Mutating an antibody against a peptidase M60 domain

The surface this antibody covers is a short helix near the start of the target chain, the loop and helical turns that follow it, and a neighbouring patch formed by later stretches of the sequence. The target is a peptidase M60 domain-containing protein from Allacma fusca, and the sequence used here may be a single domain of it.

Target: MTPESYKVAVSEYISTGLDFNYWKSEPFLALMTYVQLQRAYGRTAFKQVFAKYRALPEEERPRNDQQKIDMWMTMFSRTVGEDLSSFLISWGHPVTDEARNSISDLPGSGLSMSDLLNH

Starting antibody Fv, heavy (VH) and light (VL): VH: QVQLVQSGSELKKPGASVKVSCKASGYTFTRVVLHWVRQAPGQGLEWMGWIYTLLDLPTYADDFKGRFVFSLDTSVSTAYLQISSLKAEDTAVYYCARIQSGFVIKDYWGQGTLVTVSS VL: DIVMTQSPLSLPVTPGEPASISCKSSQSLQLKYSSKNMLAWYLQKPGQSPQLLIYWASNLASGVPDRFSGSGSGTDFTLKISRVEAEDVGVYYCKQFRTPPAFGQGTKLEIK

Computed backbone of the complex, before any changes:
């Protein structure tokens, strides 16, 4: 993956106004978002999050896109011990204020989409 | 509700500088992509670049690298376009604009700021 | 860079008649995975700021009458007005928003 290729992809995403439906439809953008998380926290963090999802009671499982966005943010944040809301917001993810407030006791992450642009 | 209000018209001499303001109201300023667009008298629209307000991250079209600077003051929800070393060919209306896409598709444009450069 | 070419540049129309405006890009605007096209249409009425009509080549913006429609894919795009009304007078621009974004030259729609 070259610096020029992900700069082009991020620029096209910015050009949409950070439309989350565009992010969802473009596998490369999702990949870059998750690679930043993997480099910061390792594969063990992902395994722990997936284990937490498998352990969810059926009535607590997210049923729509908003719940999926919010739960992924809060569950990953609790797993790694850092508030990832600013990171996901930098990627244009529409996390709710309610979900952000539920993890406000955690220290902020230093991650940002802009880290991909600083080479 | 959502509004972009620009500063008033400017009359300048060649070699001077100008700073056009674009004040946002009715939405959260720090999560949008603001575009700057130029229209010389009797001419078409010309994209100058954008700034992603969350990251204070400007990008300029090739013809606008150098004398044109985008900046922000988030404490007053305002974006700025500064043009240095003004030339007669800089005479134009300058617009700020933002795109909203997703479930609702809508643009918001400032009213435009006429900058006139003449000796 | 992607060059946008509009035709015609001037379009006189009788009220109630249809109108059609062409926009061609020098490179494909179609995305590989989603098949969406990164093309928008704008109208600038006399003395006003531009306003968005169509996004993603065919999606009407909020508040735009359904007599406007957009079509096309890849490098060839069309804006149609099924019945022109007096308030439709102005300059129509296509805009590609891949990277770097660029407008077409504009098409001035006038009442005959």
């Amino acid at each position: 993956m070259t610096p020029e290729s992900y700069k082009v992809a991020v620029s096209e995403y910015i050009s949409t106004g950070l439309d989350f439906n565009y992010w969802k439809s473009e596998p490369f953008l999702a990949l870059m978002t998750y690679v930043q998380l993997q480099r910061a926290y390792g594969r063990t963090a992902f395994k722990q999050v997936f284990a937490k999802y498998r352990a969810l009671p059926e009535e607590e499982r997210p049923r729509n896109d908003q719940q999926k966005i919010d739960m992924w943010m809060t569950m990953f944040s609790r797993t790694v011990g850092e508030d990832l809301s600013s990171f996901l917001i930098s990627w244009g993810h529409p996390v709710t204020d309610e979900a952000r407030n539920s993890i406000s006791d955690l220290p902020g992450s230093g991650l940002s989409m802009s880290d991909l642009l600083n080479h | 509700q959502v509004q972009l209000v620009q500063s008033g018209s400017e009359l300048k001499k060649p070699g001077a500088s100008v700073k056009v303001s674009c004040k946002a109201s009715g939405y959260t300023f720090t999560r949008v992509v603001l575009h700057w667009v130029r229209q010389a008298p009797g001419q078409g629209l010309e994209w100058m670049g954008w700034i992603y307000t969350l990251l204070d991250l400007p990008t300029y079209a090739d013809d606008f690298k150098g004398r044109f600077v985008f900046s922000l003051d988030t404490s007053v929800s305002t974006a700025y376009l500064q043009i240095s070393s003004l030339k007669a060919e800089d005479t134009a209306v300058y617009y700020c604009a933002r795109i909203q896409s997703g479930f609702v598709i809508k643009d918001y444009w400032g009213q435009g700021t006429l900058v006139t450069v003449s000796s | 860079d992607i060059v946008m070419t509009q035709s015609p540049l001037s379009l006189p129309v009788t009220p109630g008649e249809p109108a059609s405006i062409s926009c061609k890009s020098s490179q494909s605007l179609q995305l590989k995975y989603s098949s969406k096209n990164m093309l928008a249409w704008y109208l600038q009425k006399p003395g006003q700021s531009p306003q968005l009509l169509i996004y993603w080549a065919s999606n009407l913006a909020s508040g735009v009458p359904d007599r406007f429609s957009g079509s096309g894919s890849g490098t060839d795009f069309t804006l149609k007005i099924s019945r022109v009304e007096a308030e439709d007078v102005g300059v129509y621009y296509c805009k590609q928003f891949r990277t770097p974004p660029a407008f077409g030259q504009g098409t001035k729609l006038e009442i005959k």

Every structure here is predicted, and every verdict on binding is computed from those models rather than measured. Residues are numbered sequentially along each chain, not by an antibody scheme.

At the start, the heavy chain's binding loops, or CDRs, cover target Ile14, Leu18, Ile89 and Met113, while the light chain meets target Glu12, Tyr22 and Pro27. In each round, a script mutates the running best, and the variant is compared with it.

Round 1. Which way does predicted binding move when heavy isoleucine 105, in CDR-H3, goes to arginine? Result: upward. Neither side chain keeps a regular contact with the target, but nearby residues engage. Heavy Ile99 and Ser101 settle against target Gly17, and heavy Gly102 forms a backbone-to-backbone hydrogen bond with target Phe20. The benefit looks indirect, perhaps a change in how the loop sits. Heavy Arg105 joins the running best.

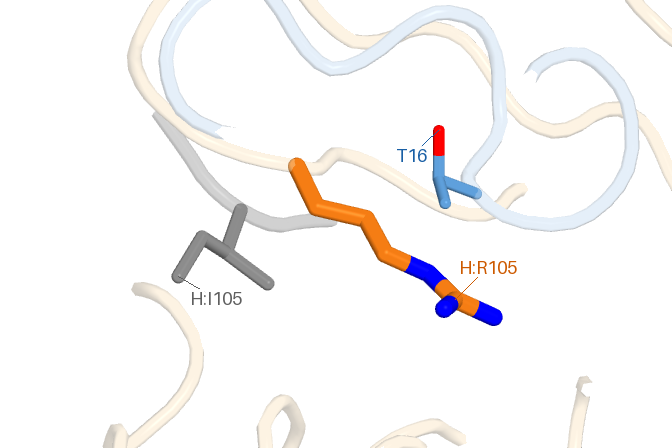
Heavy isoleucine 105 to arginine near target Thr16, with the old binder laid onto the new pose, the old side chain gray, the new one orange and target residues blue. Here and below, any dashes link polar atoms that lie close in one sampled model; the text follows the consensus of the predictions, so the two can differ.

Round 2. What is the predicted effect on binding of heavy glycine 102 to tyrosine, also in CDR-H3? Result: decline. Glycine's backbone bond to target Phe20 disappears, and tyrosine only grazes target Thr16 and Asp19. Heavy Ile99 and Ser101 also lose their hold on target Gly17. Having no side chain, glycine probably allows a close backbone approach that a bulky ring prevents. The glycine stays.

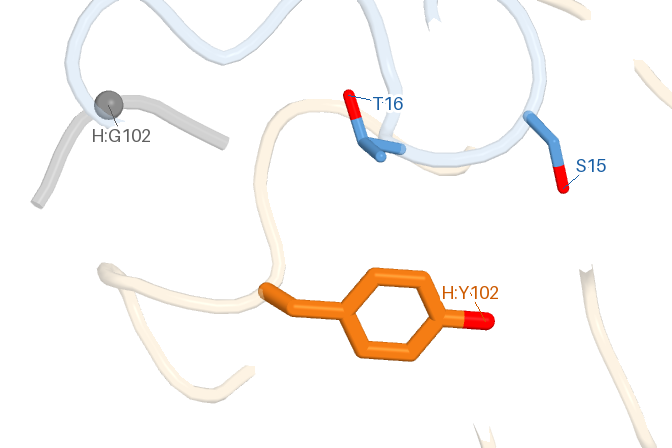
Heavy glycine 102 to tyrosine near target Ser15 and Thr16, with the old binder laid onto the new pose.

Round 3. Does light lysine 36 to asparagine, in CDR-L1, make a better or a worse predicted binder? Result: a worse one. Lysine brushes target Asn21 and Tyr22, whereas asparagine makes no lasting contact, and heavy Phe103 loses its backbone hydrogen bond to target Asn21. The shorter side chain may lack the reach to support this edge of the interface. Lysine is kept.

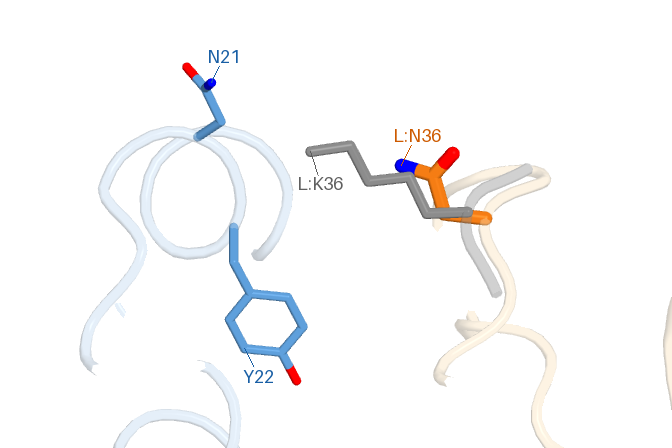
Light lysine 36 to asparagine, with target Asn21 and Tyr22.

Round 4. Where does modelled binding go with heavy leucine 57 to tyrosine, in CDR-H2, plus light tyrosine 33 to phenylalanine, in CDR-L1? Result: downward. Heavy Tyr57 rests on target Leu117, which the leucine only skimmed, along with target Ile14. Either ring at light 33 lies against target Pro27. These contacts do not explain the drop, and this round cannot assign it to one mutation. Both are discarded.

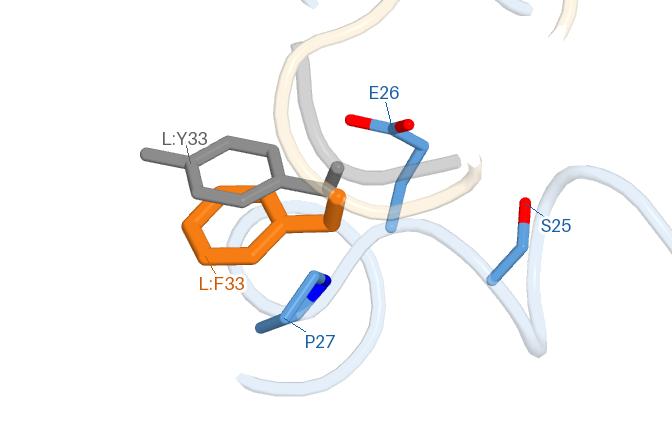
Light tyrosine 33 to phenylalanine, with target Ser25, Glu26 and Pro27.

Round 5. What word sums up the expected binding effect of heavy leucine 55 to arginine, in CDR-H2? Result: decline, and a large one. Leucine sits against target Ser114, next to Met113. With arginine, the complex cannot be modelled reliably, so there are no new contacts to trust. A long, charged side chain plausibly fits poorly beside this largely nonpolar patch. Leucine remains.

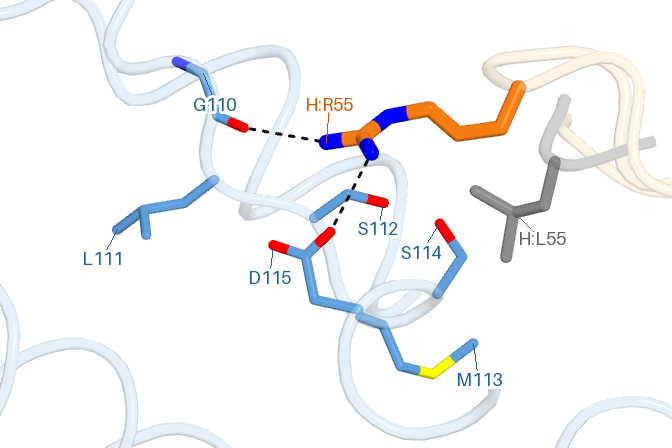
Heavy leucine 55 to arginine, with target Ser112, Met113, Ser114 and Asp115.

Round 6. Is the antibody predicted to bind better or worse with heavy tyrosine 52 to methionine, in CDR-H2, and light phenylalanine 97 to tyrosine, in CDR-L3? Result: neither; it stays comparable. Methionine keeps the contacts with target Leu18 and Met113 and adds Ile14, but gives up the hydrogen bond to the target Ser90 backbone. Light Tyr97 retains a backbone bond to target Ser15 while losing the packing against Ser15 and Thr16. Gains and losses may cancel, and the running best is unchanged.

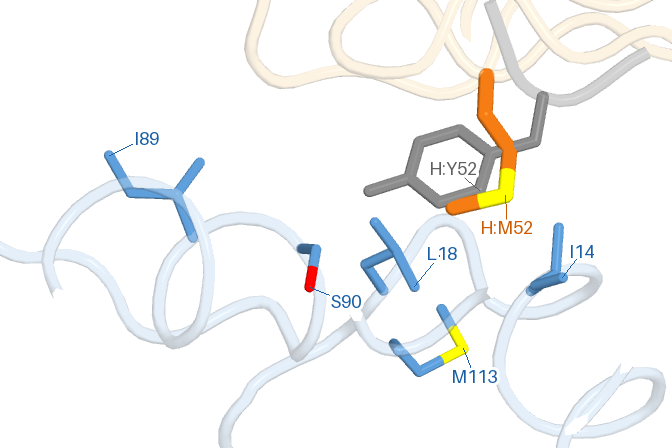
Heavy tyrosine 52 to methionine, with target Ile14, Leu18, Ile89, Ser90 and Met113.

Round 7. Which direction does computed binding take with light phenylalanine 97 to glutamate? Result: upward. The ring's contacts with target Ser15 and Thr16 go, as does the backbone bond to Ser15, and glutamate merely brushes target Glu12, a like charge. Meanwhile, heavy His35 now touches target Ser15 and hydrogen-bonds to its backbone, and light Met38 meets target Tyr22. Removing the ring may let the target helix seat differently between the chains. Light Glu97 is carried forward.

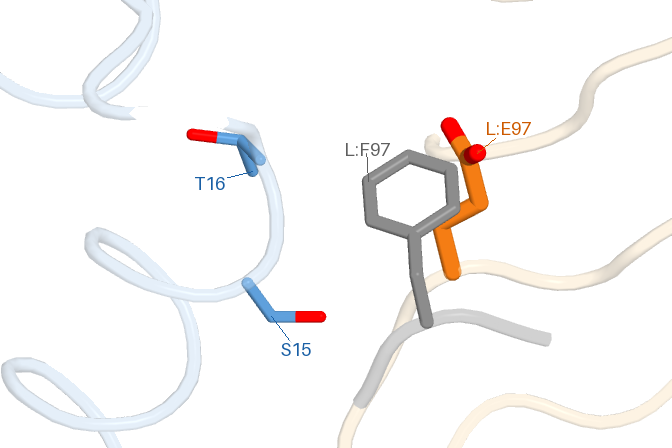
Light phenylalanine 97 to glutamate, with target Ser15 and Thr16.

Round 8. What does light leucine 31 to serine, in CDR-L1, do to predicted binding? Result: decline. Serine gains a hydrogen bond to target Glu12 but abandons leucine's contact with the target Tyr22 ring. Heavy His35 also lets go of target Ser15, and a new salt bridge from heavy Arg31 to target Asp97 does not rescue the variant. Nonpolar cover for target Tyr22 seems more valuable than the added polar bonds. The serine is dropped.

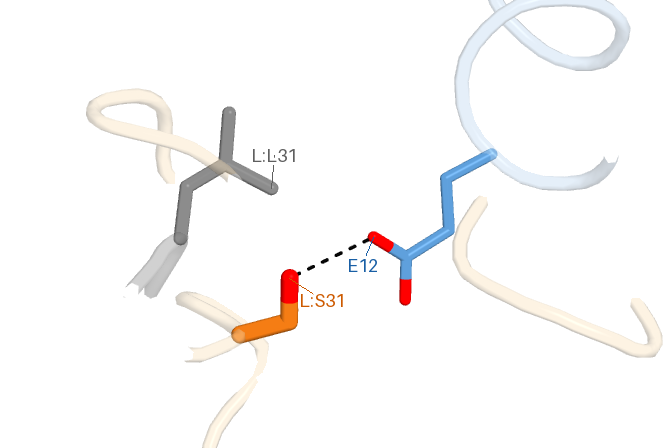
Light leucine 31 to serine near target Glu12, with the old binder laid onto the new pose.

Round 9. Would light methionine 38 to phenylalanine, in CDR-L1, give a better or a worse binder in the model? Result: a far worse one. Methionine touches both target Glu12 and Tyr22, while phenylalanine keeps only Tyr22. The whole pose shifts, separating heavy Arg31 from target Ile89 and heavy Val33 from target Ile14, and breaking the heavy His35 bond to target Ser15. In this background, the rigid ring may not fit where flexible methionine does. Methionine stays.

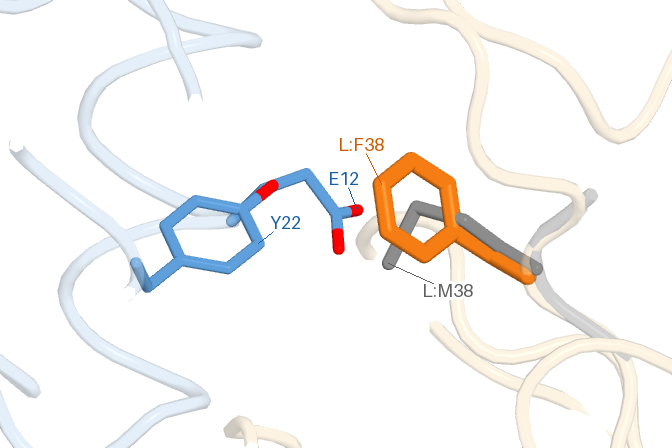
Light methionine 38 to phenylalanine near target Glu12 and Tyr22, with the old binder laid onto the new pose.

Round 10. How does expected binding move with light threonine 99 to leucine, in CDR-L3? Result: downward. Threonine hydrogen-bonds to target Glu12 through both its backbone and its side chain. Leucine preserves the backbone bond and leans on target Ser11, but has no hydroxyl to offer the carboxylate. That loss, or the extra bulk, probably accounts for the drop. Threonine is retained.

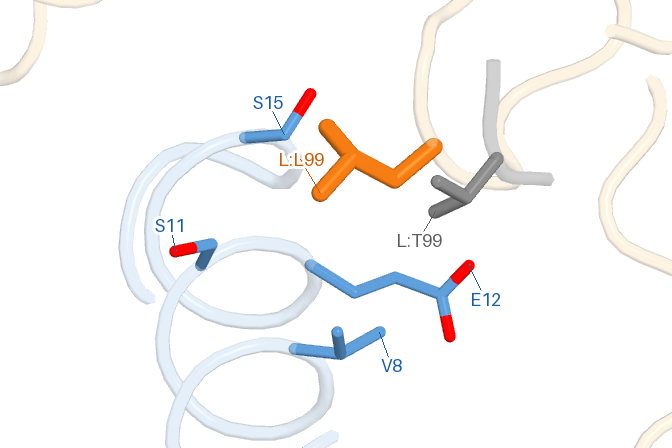
Light threonine 99 to leucine, with target Val8, Ser11, Glu12 and Ser15.

Round 11. What verdict describes the predicted consequence of light threonine 99 to arginine? Result: decline, a steep one. Arginine might seem a natural partner for target Glu12, yet it lies against Val8 and Glu12 without a salt bridge, and both of threonine's hydrogen bonds vanish. Heavy Ser101 also loses its bond to the target Thr16 backbone. Together with the leucine variant, this suggests the position suits a small polar side chain. The running best stands.

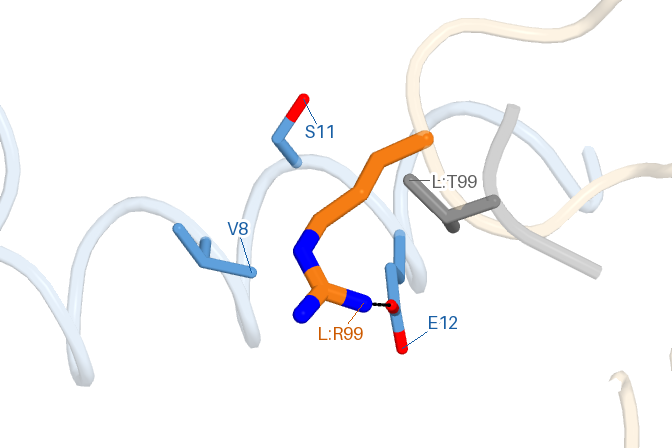
Light threonine 99 to arginine, with target Val8, Ser11 and Glu12.

Round 12. Do heavy proline 58 to arginine, in CDR-H2, and light leucine 31 to valine together make a better or a worse predicted binder? Result: a better one. Heavy 58 has no consistent target contact before or after, and valine keeps the nonpolar contact with target Tyr22 that serine lost. Heavy Tyr52 gains a hydrogen bond to the target Ile89 backbone, and heavy Leu55 reaches target Ser90 and Met113. CDR-H2 appears to sit more snugly, but neither mutation can be credited alone. Both enter the running best.

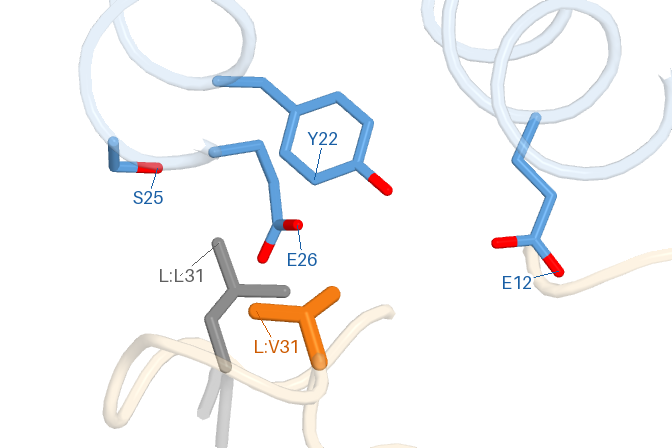
Light leucine 31 to valine, with target Glu12, Tyr22, Ser25 and Glu26.

Round 13. Which way does modelled binding go with light lysine 36 to methionine? Result: nowhere; it stays about flat. Methionine rests against target Asn21, where lysine makes only glancing contact with Asn21 and Ser25. Since asparagine fared worse and uncharged methionine holds level, length may matter more here than charge. With no clear gain, lysine remains.

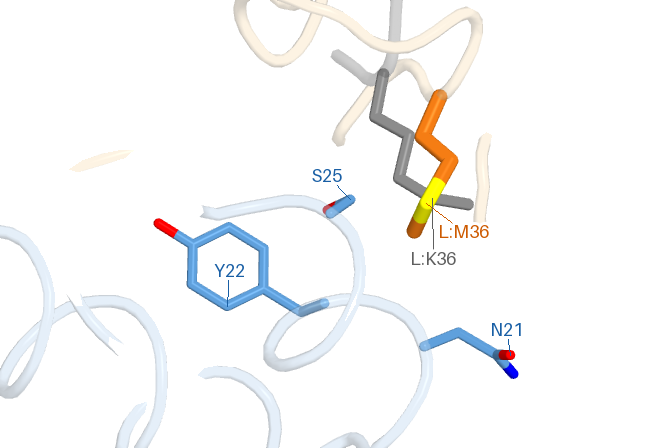
Light lysine 36 to methionine, with target Asn21, Tyr22 and Ser25.

Round 14. What is the computed effect of light methionine 38 to phenylalanine on the present running best? Result: none to speak of. This time the ring keeps both target Glu12 and Tyr22 and adds Thr16, although heavy Tyr52 loses its links to target Ile89 and Met113. The background differs from round 9 only by heavy Arg58 and light Val31. The smaller valine may leave room for the ring, though that is not tested separately. Methionine is kept.

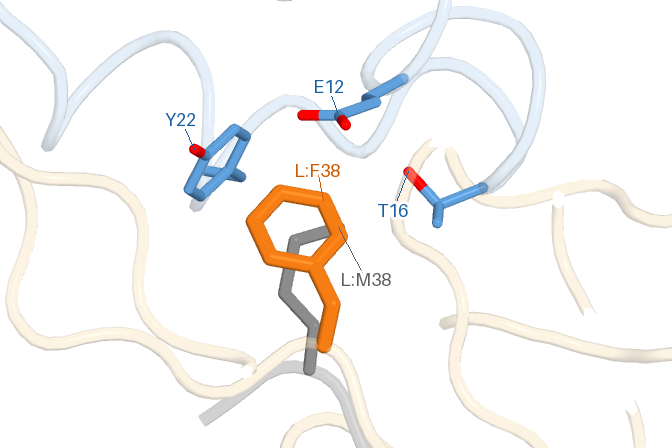
Light methionine 38 to phenylalanine, with target Glu12, Thr16 and Tyr22.

Round 15. On its own, does light tyrosine 33 to phenylalanine leave predicted binding better or worse? Result: neither; it is comparable. Both rings lie against target Pro27, a common pairing of aromatic and proline, so the hydroxyl seems dispensable. This points toward heavy Tyr57 as the trouble in round 4, although the background has changed since. Light Tyr33 stays.

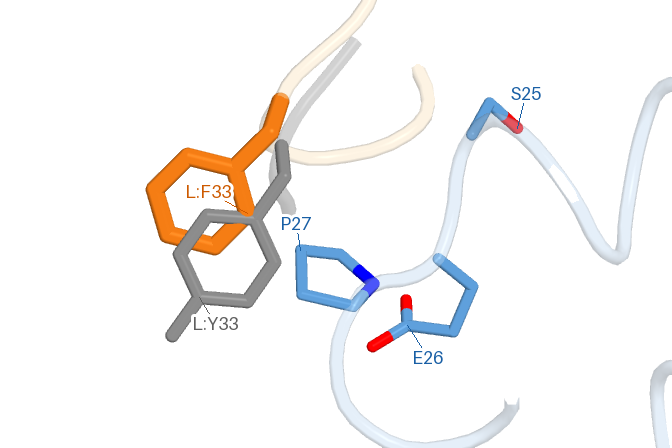
Light tyrosine 33 to phenylalanine, with target Ser25, Glu26 and Pro27.

Round 16. Where does expected binding head with heavy threonine 53 to valine, in CDR-H2? Result: nowhere much. The two side chains are similar in shape, and neither holds a contact with the target. A few light-chain contacts around target Thr16, Asp19 and Tyr22 are exchanged, with no evident net effect. The valine is not adopted.

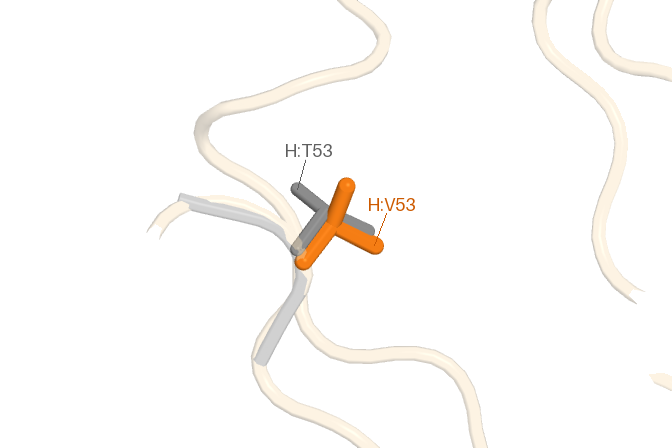
Heavy threonine 53 to valine, with no target residue close enough to be drawn.

Round 17. What verdict fits the predicted effect of heavy glutamine 100 to leucine, in CDR-H3, combined with light tyrosine 33 to valine? Result: decline. Like glutamine, leucine only skims target Gly17, now along with Thr16, and valine still touches target Pro27. Elsewhere, despite some new contacts, heavy Ser101 loses its bond to the target Thr16 backbone and heavy Leu55 leaves target Met113. A disturbed CDR-H3 or the missing ring could be responsible. Neither mutation is kept.

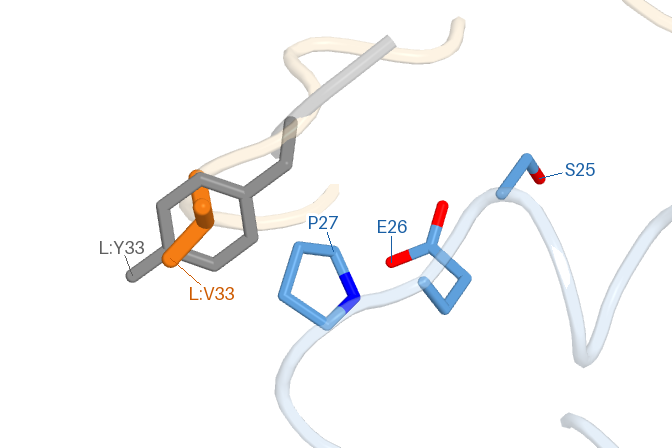
Light tyrosine 33 to valine, with target Ser25, Glu26 and Pro27.

The best design overall is the one from round 12. It carries heavy isoleucine 105 to arginine, heavy proline 58 to arginine, light phenylalanine 97 to glutamate and light leucine 31 to valine. It is predicted to bind far better than the starting antibody, with a confidently modelled interface.

Final design: VH: QVQLVQSGSELKKPGASVKVSCKASGYTFTRVVLHWVRQAPGQGLEWMGWIYTLLDLRTYADDFKGRFVFSLDTSVSTAYLQISSLKAEDTAVYYCARIQSGFVRKDYWGQGTLVTVSS VL: DIVMTQSPLSLPVTPGEPASISCKSSQSLQVKYSSKNMLAWYLQKPGQSPQLLIYWASNLASGVPDRFSGSGSGTDFTLKISRVEAEDVGVYYCKQERTPPAFGQGTKLEIK

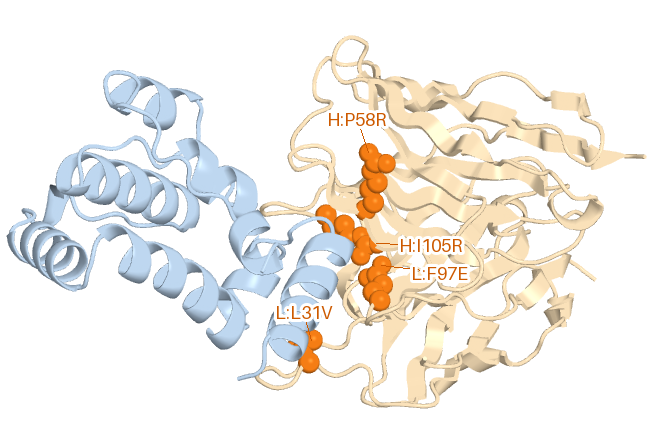
The whole final complex, with the target pale blue, the binder pale orange and side chains that differ from the start as orange spheres.

So what does this target want? The predictions favor close hydrogen bonding to its backbone from Ser15 to Phe20, supplied by heavy His35, Ser101 and Gly102, with glycine preferred to a bulky ring at heavy 102. Next to these, heavy Phe103 nestles among target Phe20, Ile69 and Pro94. The patch around target Ile14, Leu18, Ile89 and Met113 takes nonpolar and aromatic side chains, here heavy Val33, Trp50, Tyr52, Leu54 and Leu55. Arginine at heavy 55 is best avoided.

On the light chain, the models favor nonpolar cover for target Tyr22 from Val31, Met38 and Trp56, and accept either tyrosine or phenylalanine at light 33 against target Pro27. Target Glu12 is served by a salt bridge from light Arg98 and by a small polar threonine at light 99, where leucine and arginine both fare worse. Serine at light 31 and asparagine at light 36 are also disfavored, and phenylalanine at light 38 is neutral at best.

Finally, the predictions favor arginine at heavy 105, glutamate at light 97 and the pairing of heavy Arg58 with light Val31. Of these, only the valine sits firmly against the target, so the predicted gains seem to come largely from helping other residues fit.